Nanobody design against a DUF3006 family protein

Target, a DUF3006 family protein from Oscillospiraceae (possibly a single domain): MFYSVDRIEGPLAVLQDDEGENRTVPLAELPEGLREGDVLCREGESWRPAPEERDRRRAELQALLDRLTGK

Starting nanobody, numbered sequentially rather than by an antibody scheme: QVQLQESGGGLVQPGGSLRLSCAASGFTSSNLIYSWVRQAPEKGLEWVSTITGRGGTTYYKDSVKGRFTVSRDNAKNTLYLQMNSLKPEDAAQYYCARLDVYFIDRSLYYTELRGQGTQVTVSS

Backbone model:
């Protein structure tokens, strides 16, 4: 169960889940140091960083861009 | 139903300039990909340029690099293509496309929006 940080607006983060739905979560409930594009997993009622999934997603997005641009 | 609306096409002499616009709806996200593609009569679609995310990375087909500039105005949700030094080979119907990228179960998926296009004609 992964969520991506779509954007950060003041004290709030907008997260996107695996079905593309957005939800707003206070930054106080999230791990420190989050940036847009970071990935979280839900562990019970806690949020944990998922940097390996973030890196995998970045690689897949780059592969899509390479296909679109003729690489 | 969300649509993209292109504008700014027209007739121009070789060496001239045009600026295409694409009005887009939706939110700002690092997972959006915008592209310009074009189609000349009796030819397939040809990729022209791509810009990613907020203030993002730009990509160009080699034959337009240095002459075309893709950009976004995030406040207006508008995509632009500045076309300079136009050549007869640039004449085509130009479309903007937006890919909304998301991940389901570690797999990448996207949905695509594409406008109806705007015509660029370069007469010699």
């Amino acid at each position: 169960m992964f969520y991506s940080v779509d954007r950060i607006e003041g004290p709030l983060a907008v997260l996107q889940d695996d079905e593309g739905e957005n939800r707003t979560v206070p930054l106080a409930e999230l791990p420190e140091g989050l940036r847009e594009g970071d990935v979280l997993c839900r562990e019970g009622e806690s949020w944990r960083p998922a940097p390996e999934e973030r890196d995998r997603r970045r690689a897949e997005l780059q592969a899509l861009l390479d296909r679109l641009t003729g690489k | 139903q969300v649509q993209l609306q292109e504008s700014g096409g027209g007739l121009v002499q070789p060496g001239g300039s045009l600026r295409l616009s694409c009005a887009a709806s939706g939110f700002t996200s690092s997972n959006l990909i915008y592209s310009w593609v074009r189609q000349a009569p009796e030819k397939g679609l040809e990729w022209v340029s791509t810009i990613t995310g907020r203030g993002g990375t730009t990509y160009y087909k080699d034959s337009v690099k240095g002459r075309f500039t893709v950009s976004r105005d995030n406040a207006k949700n508008t995509l632009y293509l500045q076309m300079n030094s136009l050549k007869p080979e640039d004449a085509a119907q130009y479309y903007c496309a937006r890919l909304d990228v998301y991940f389901i179960d570690r797999s990448l998926y996207y949905t695509e929006l594409r406008g109806q296009g705007t015509q660029v004609t370069v007469s010699s």

All structures and binding effects here are computed predictions, not measurements.

Mutant 1. The swaps are Y59S, F103M and R106E. In the starting nanobody, the current lead, CDR2 residue Y59 rests on target T69. In CDR3, F103 lies against target R57 and E60, and R106 sits near the like-charged target R56. Prediction, Y59S/F103M/R106E versus the current lead: worse binding. No reliable pose emerges. Losing two aromatic contacts may outweigh any relief of charge repulsion.

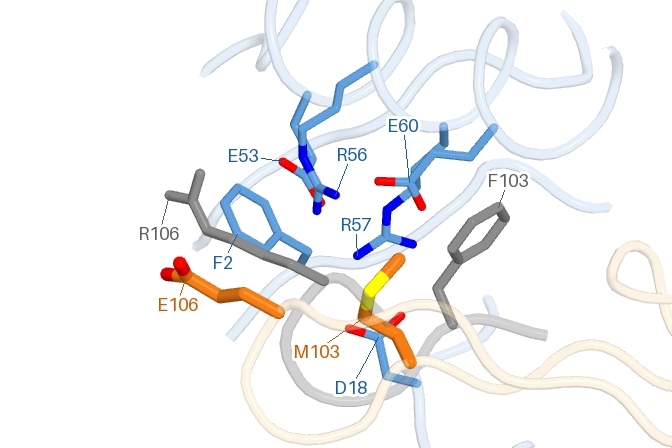
F103M and R106E near target R56, R57 and E60, with old side chains gray, new ones orange and target residues blue. Throughout, dashed lines are the polar contacts of just the one model drawn; the description keeps to bonds found in a majority of the models.

Mutant 2. T28S in CDR1 joins Y102T and R106W in CDR3. T28 and Y102 have no consistent target contact, while R106 neighbors target R56. For this mutant, binding probably deteriorates sharply. Its placement is uncertain, leaving the cause open, though tryptophan may be too bulky at 106.

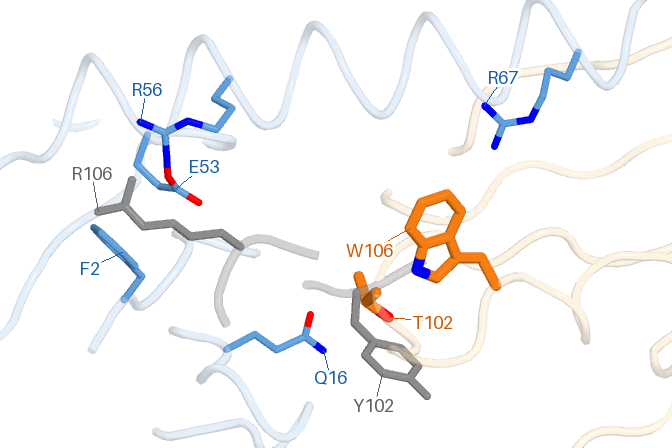
R106W and Y102T, laid onto the earlier design's pose, with target Q16, E53 and R56.

Mutant 3. S30R replaces a CDR1 serine with no steady partner, and R106I replaces the arginine beside target R56. With the current lead as the baseline, the pair lowers predicted affinity. The complex cannot be modelled with confidence. Removing the charge at 106 is apparently not enough in this combination.

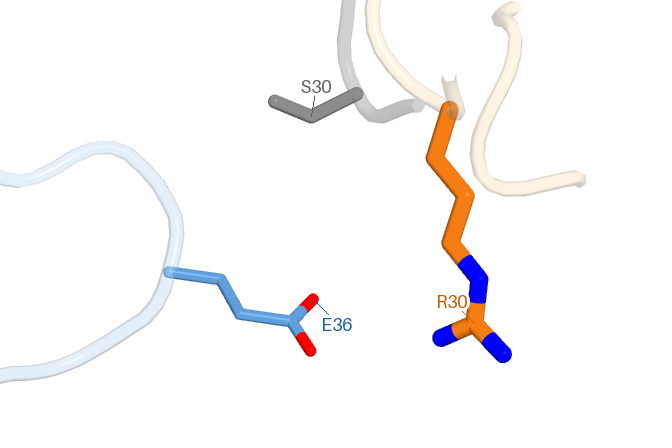
S30R, laid onto the earlier design's pose, with target E36.

Mutant 4. F27R in CDR1 and Y102S in CDR3 replace two aromatics, neither in steady contact with the target. If both are introduced, the expected verdict is impaired binding. There is no dependable pose, and the contacts do not explain the loss.

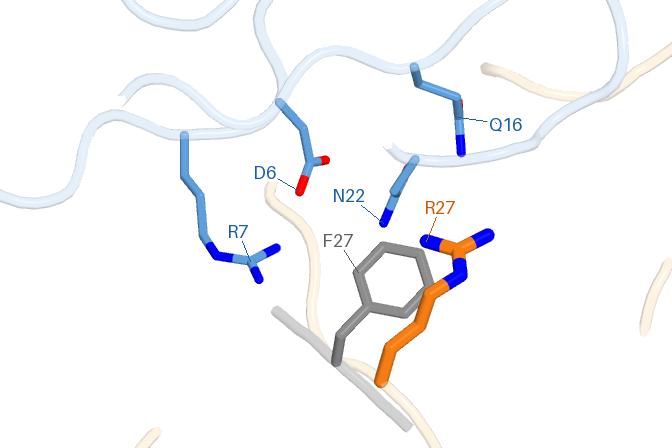
F27R, laid onto the earlier design's pose, with target D6, R7, Q16 and N22.

Mutant 5. Two changes are made to CDR3: F103L, at the ring against target R57 and E60, and Y110S, at the ring against target L64. The predicted outcome for binding is a decline. The binder finds no clear placement. Both swaps shrink a packing side chain, so either could leave the target's helical surface less well covered.

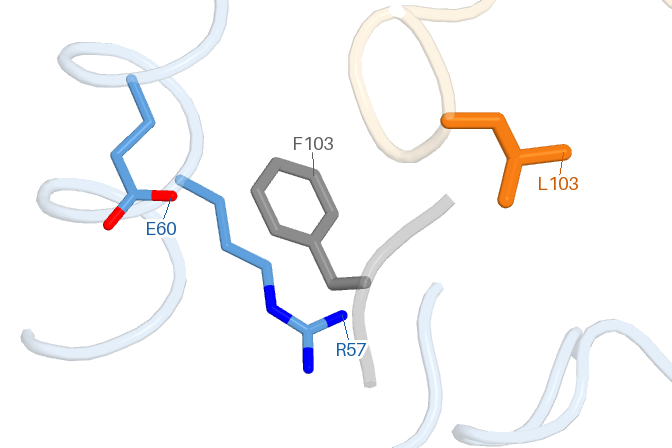
F103L, laid onto the earlier design's pose, with target R57 and E60.

Mutant 6. Y102K and R106G both fall in CDR3, where Y102 has no steady partner and R106 sits close to target R56. Prediction, Y102K/R106G versus the current lead: better binding. The G106 backbone hydrogen-bonds to target R56, K102 grazes target Q16 and G20, and binder R54 now packs against target R7. Glycine plausibly removes the repulsion while letting the backbone approach, and lysine may suit the acidic stretch from target D17 to E19. Their contributions cannot be separated, and both are carried forward.

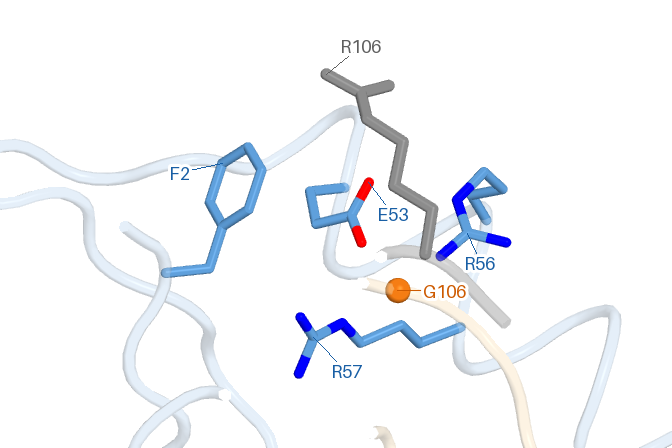
R106G with target E53, R56 and R57.

Mutant 7. F103H alters the ring lying on target R57 and E60, and G106D alters the glycine bonded to target R56. For this mutant, binding probably weakens greatly. No trustworthy pose results. Aspartate might seem a natural partner for arginine, but the loop may need glycine's backbone freedom. Histidine may also be too polar to replace phenylalanine.

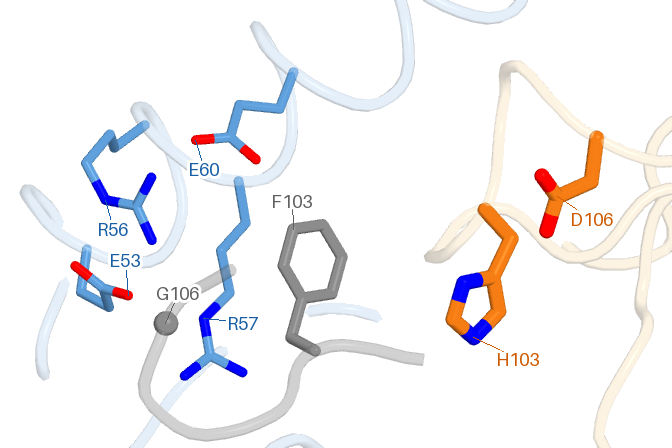
F103H and G106D, laid onto the earlier design's pose, with target R56, R57 and E60.

Mutant 8. N31T changes a CDR1 residue that brushes target Q16, and F103E changes the ring on target R57 and E60. Relative to the current lead, the pair lowers predicted affinity steeply. The binding geometry is unresolved. Glutamate could pair with target R57, but it gives up aromatic packing and may be repelled by target E60.

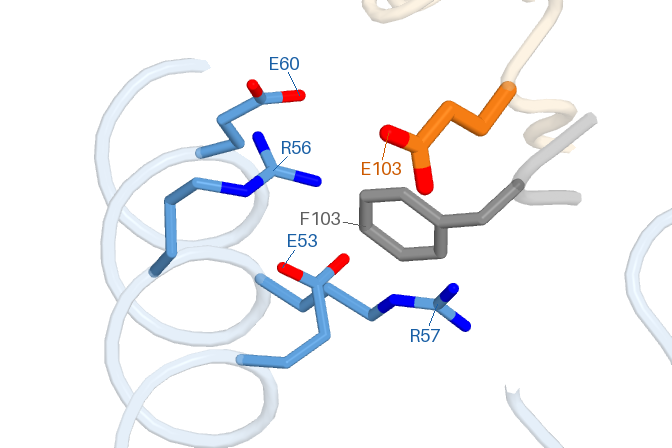
F103E, laid onto the earlier design's pose, with target E53, R57 and E60.

Mutant 9. The swaps are T28D in CDR1 and Y109T in CDR3. T28 lightly touches target D6 and R7, and Y109 has no steady contact. If both are introduced, the expected verdict is improved binding. Neither new residue holds a target contact, so the gain has no evident explanation at the interface. Both swaps join the current lead.

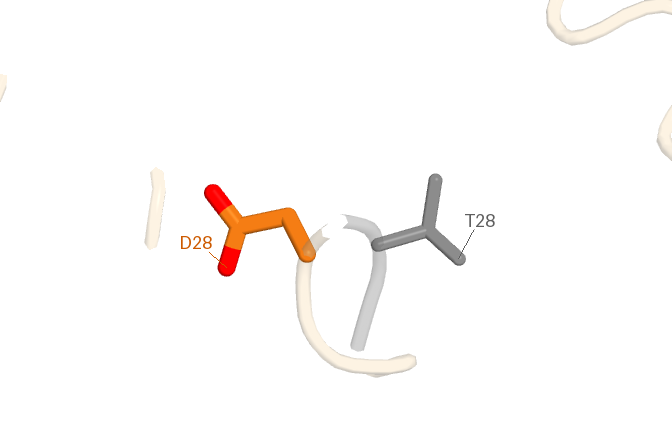
T28D, with no target residue close enough to be drawn.

Mutant 10. Two changes are made: N31G, at a residue now skimming target D6, and Y110W, at the tyrosine against target L64. The predicted outcome for binding is a decline. G31 has no steady contact, while W110 still meets target L64. Binder I33 loses its packing with target L68, and binder L108 with target L61. The larger ring may displace its neighbors, or glycine may loosen CDR1.

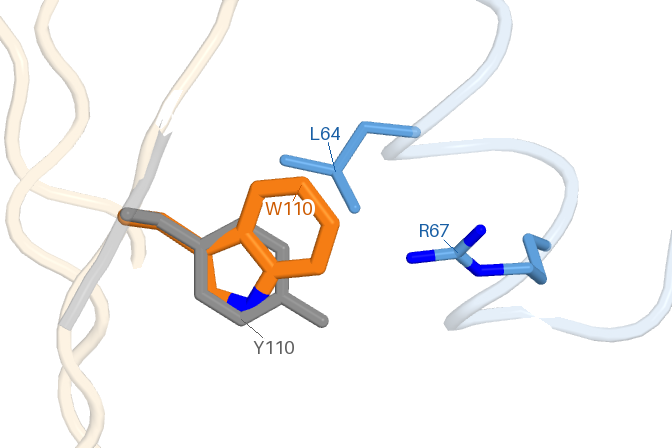
Y110W with target L64 and R67.

Mutant 11. T50N and Y59V in CDR2 accompany F103M. T50 grazes target L65 and T69, Y59 rests on target T69, and F103 covers target R57 and E60. Prediction, T50N/Y59V/F103M versus the current lead: far worse binding. N50 and V59 both settle on target L65, and M103 on target D18 and R57. Binder W47 shifts from target T69 to L68, and binder I33 trades target L68 for L61. Binder N31 gains a hydrogen bond to target Q16, while binder S30 loses one to target D6. The binder seems to slide into a poorer fit along the helix.

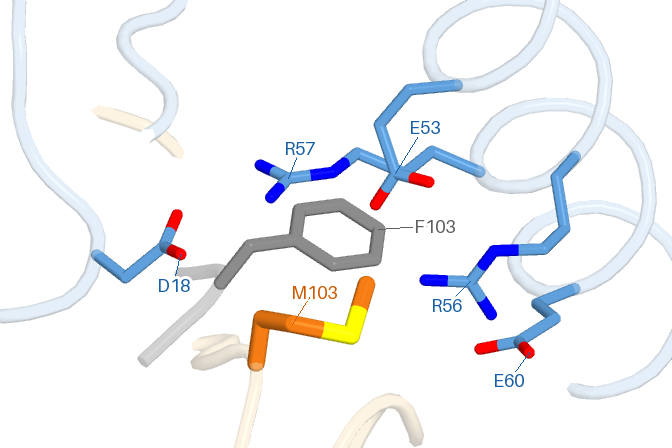
F103M with target D18, R57 and E60.

Mutant 12. K102Y, D105G and E112I all lie in CDR3. K102 brushes target Q16 and G20, D105 shares a backbone-to-backbone hydrogen bond with target D18, and E112 has no steady partner. For this mutant, binding probably deteriorates severely. None of the new residues keeps a target contact, and binder I104 leaves target E19, although binder N31 gains a hydrogen bond to target Q16. CDR3 likely loses its hold on the target's acidic loop.

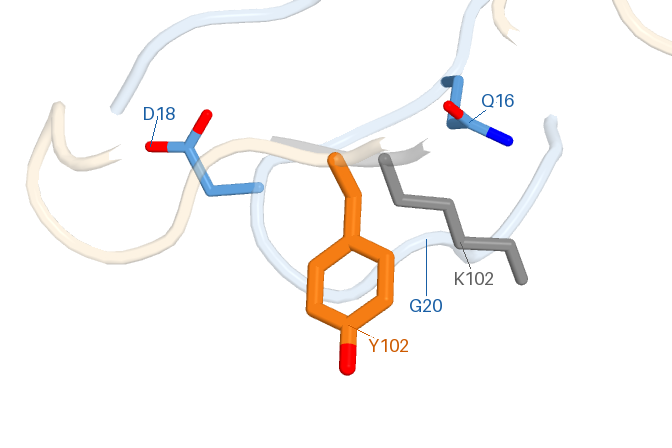
K102Y with target Q16, D18 and G20.

Mutant 13. K102D reverses the charge near target Q16 and G20, and D105N neutralizes the residue whose backbone pairs with target D18. With the current lead as the baseline, the pair greatly lowers modelled affinity. D102 still grazes target Q16, and N105 keeps the backbone bond. With contacts so similar, repulsion between D102 and the target's acidic loop is a reasonable inference, though that swap is not isolated.

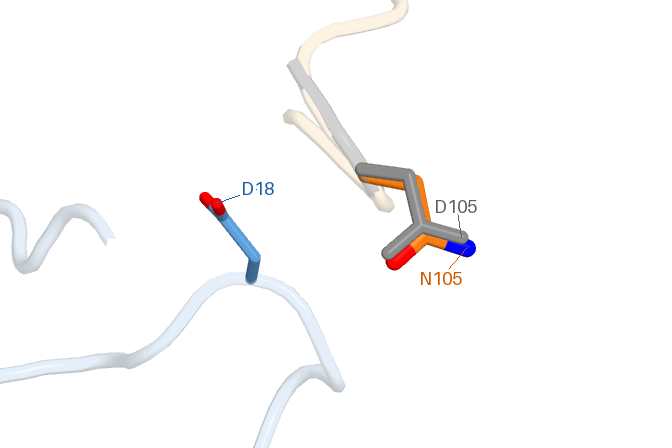
D105N with target D18.

Mutant 14. F27Q changes a CDR1 residue without a steady contact, and I104L changes the CDR3 residue packed against target E19. If both are introduced, the expected verdict is impaired binding. Q27 just reaches target N22, and L104 only skims target D18 and E19. Binder N31 gains a hydrogen bond to target Q16, but binder D105, F103 and I33 lose their contacts with target D18, E60 and L68, respectively. Isoleucine's branching next to the backbone may help hold CDR3 in shape.

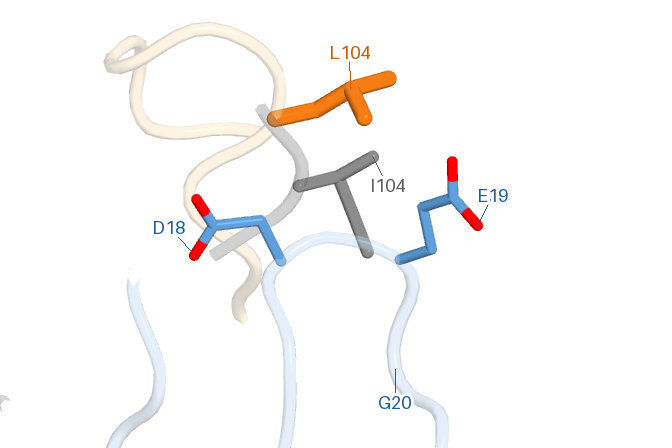
I104L with target D18, E19 and G20.

Mutant 15. Three changes are made: G55S in CDR2, and D105S and S107R in CDR3. G55 has no steady contact, D105 pairs with the backbone of target D18, and S107 grazes target E60. The predicted outcome for binding is an improvement. S55, S105 and R107 repeat that contact pattern, and the binder D28 backbone gains a hydrogen bond to target N22. Binder R54 escapes the like charge of target R7 but loses a salt bridge with target E36. A more positive CDR3 may suit target D18, E19 and E60. All three swaps are carried forward.

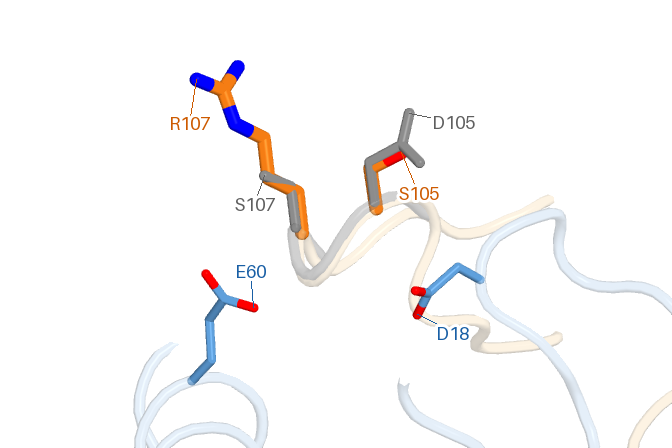
D105S and S107R with target D18 and E60.

Mutant 16. D28Y and S29G are adjacent in CDR1, where the D28 backbone bonds to target N22 and S29 hydrogen-bonds to target D6. Prediction, D28Y/S29G versus the current lead: worse binding. Y28 merely brushes target R7, and G29 target D6. Binder S30 and R54 lose their hydrogen bonds to target D6, and R54 gives up its salt bridge there, packing against target E36 instead. The polar network around target D6 appears to depend on this stretch of CDR1.

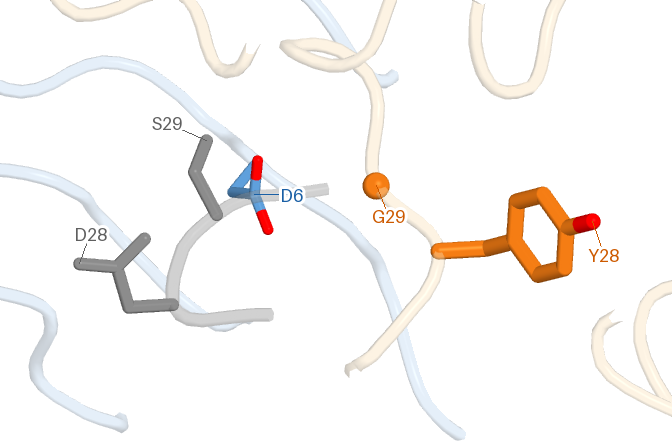
D28Y and S29G near target D6, with the old binder laid onto the new pose.

Mutant 17. I33L, T52M and L99W span the three CDRs. I33 nestles among target L64, L65 and L68, T52 meets target L65, and L99 meets target L68. For this mutant, binding probably deteriorates sharply. M52 and W99 keep their partners, but L33 only grazes target L64 and L68. Binder Y59 picks up target L65, while hydrogen bonds vanish from binder D28 to target N22 and from binder S29 and R54 to target D6. Extra bulk or altered branching at the leucine patch may tilt the binder away from its polar contacts.

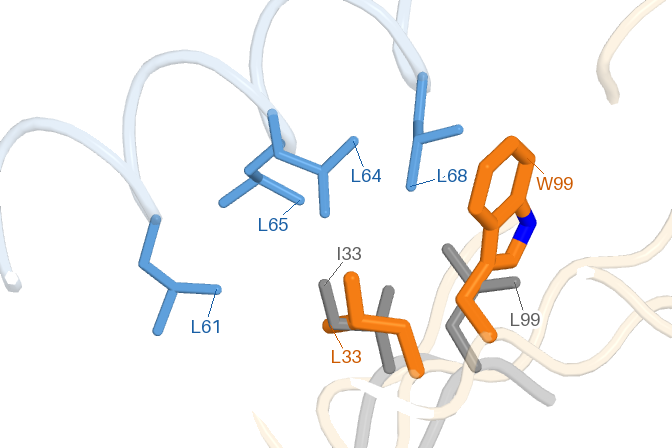
I33L and L99W with target L61, L64, L65 and L68.

The best design overall is mutant 15, predicted to bind far better than the start, with a confidently modelled interface. It carries T28D, G55S, Y102K, D105S, R106G, S107R and Y109T.

Final sequence: QVQLQESGGGLVQPGGSLRLSCAASGFDSSNLIYSWVRQAPEKGLEWVSTITGRSGTTYYKDSVKGRFTVSRDNAKNTLYLQMNSLKPEDAAQYYCARLDVKFISGRLTYTELRGQGTQVTVSS

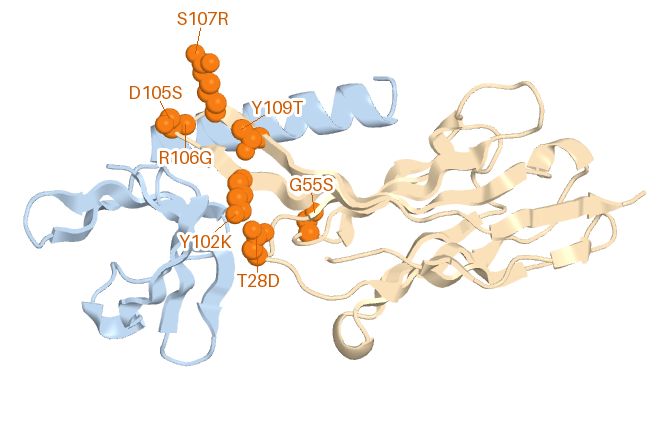
The whole final complex, with the target pale blue, the binder pale orange and side chains that differ from the start as orange spheres.

The predictions favor a binder that fits closely over the target's helical surface from R57 to T69. Binder I33, T52, L99, V101, L108 and Y110 cover its leucines with mostly hydrophobic side chains, W47 and Y59 set aromatic rings against target T69, and F103 lies across target R57 and E60. Every mutant replacing F103 is predicted to be weaker, though each also carries other swaps.

Within CDR3, they favor lysine at 102, isoleucine at 104 against target E19, serine at 105 with its backbone paired to target D18, glycine at 106 beside target R56, and arginine at 107 near target E60. A second, polar anchor uses binder S29, S30 and R54 around target D6, and the binder D28 backbone at target N22.

Since the swaps come in groups, these preferences are inferences. On that basis, the predictions argue against added bulk over the leucines, loss of the contacting aromatics, acidic residues at 102 or 103, anything larger than glycine at 106, and CDR1 changes that disturb the hydrogen bonds to target D6.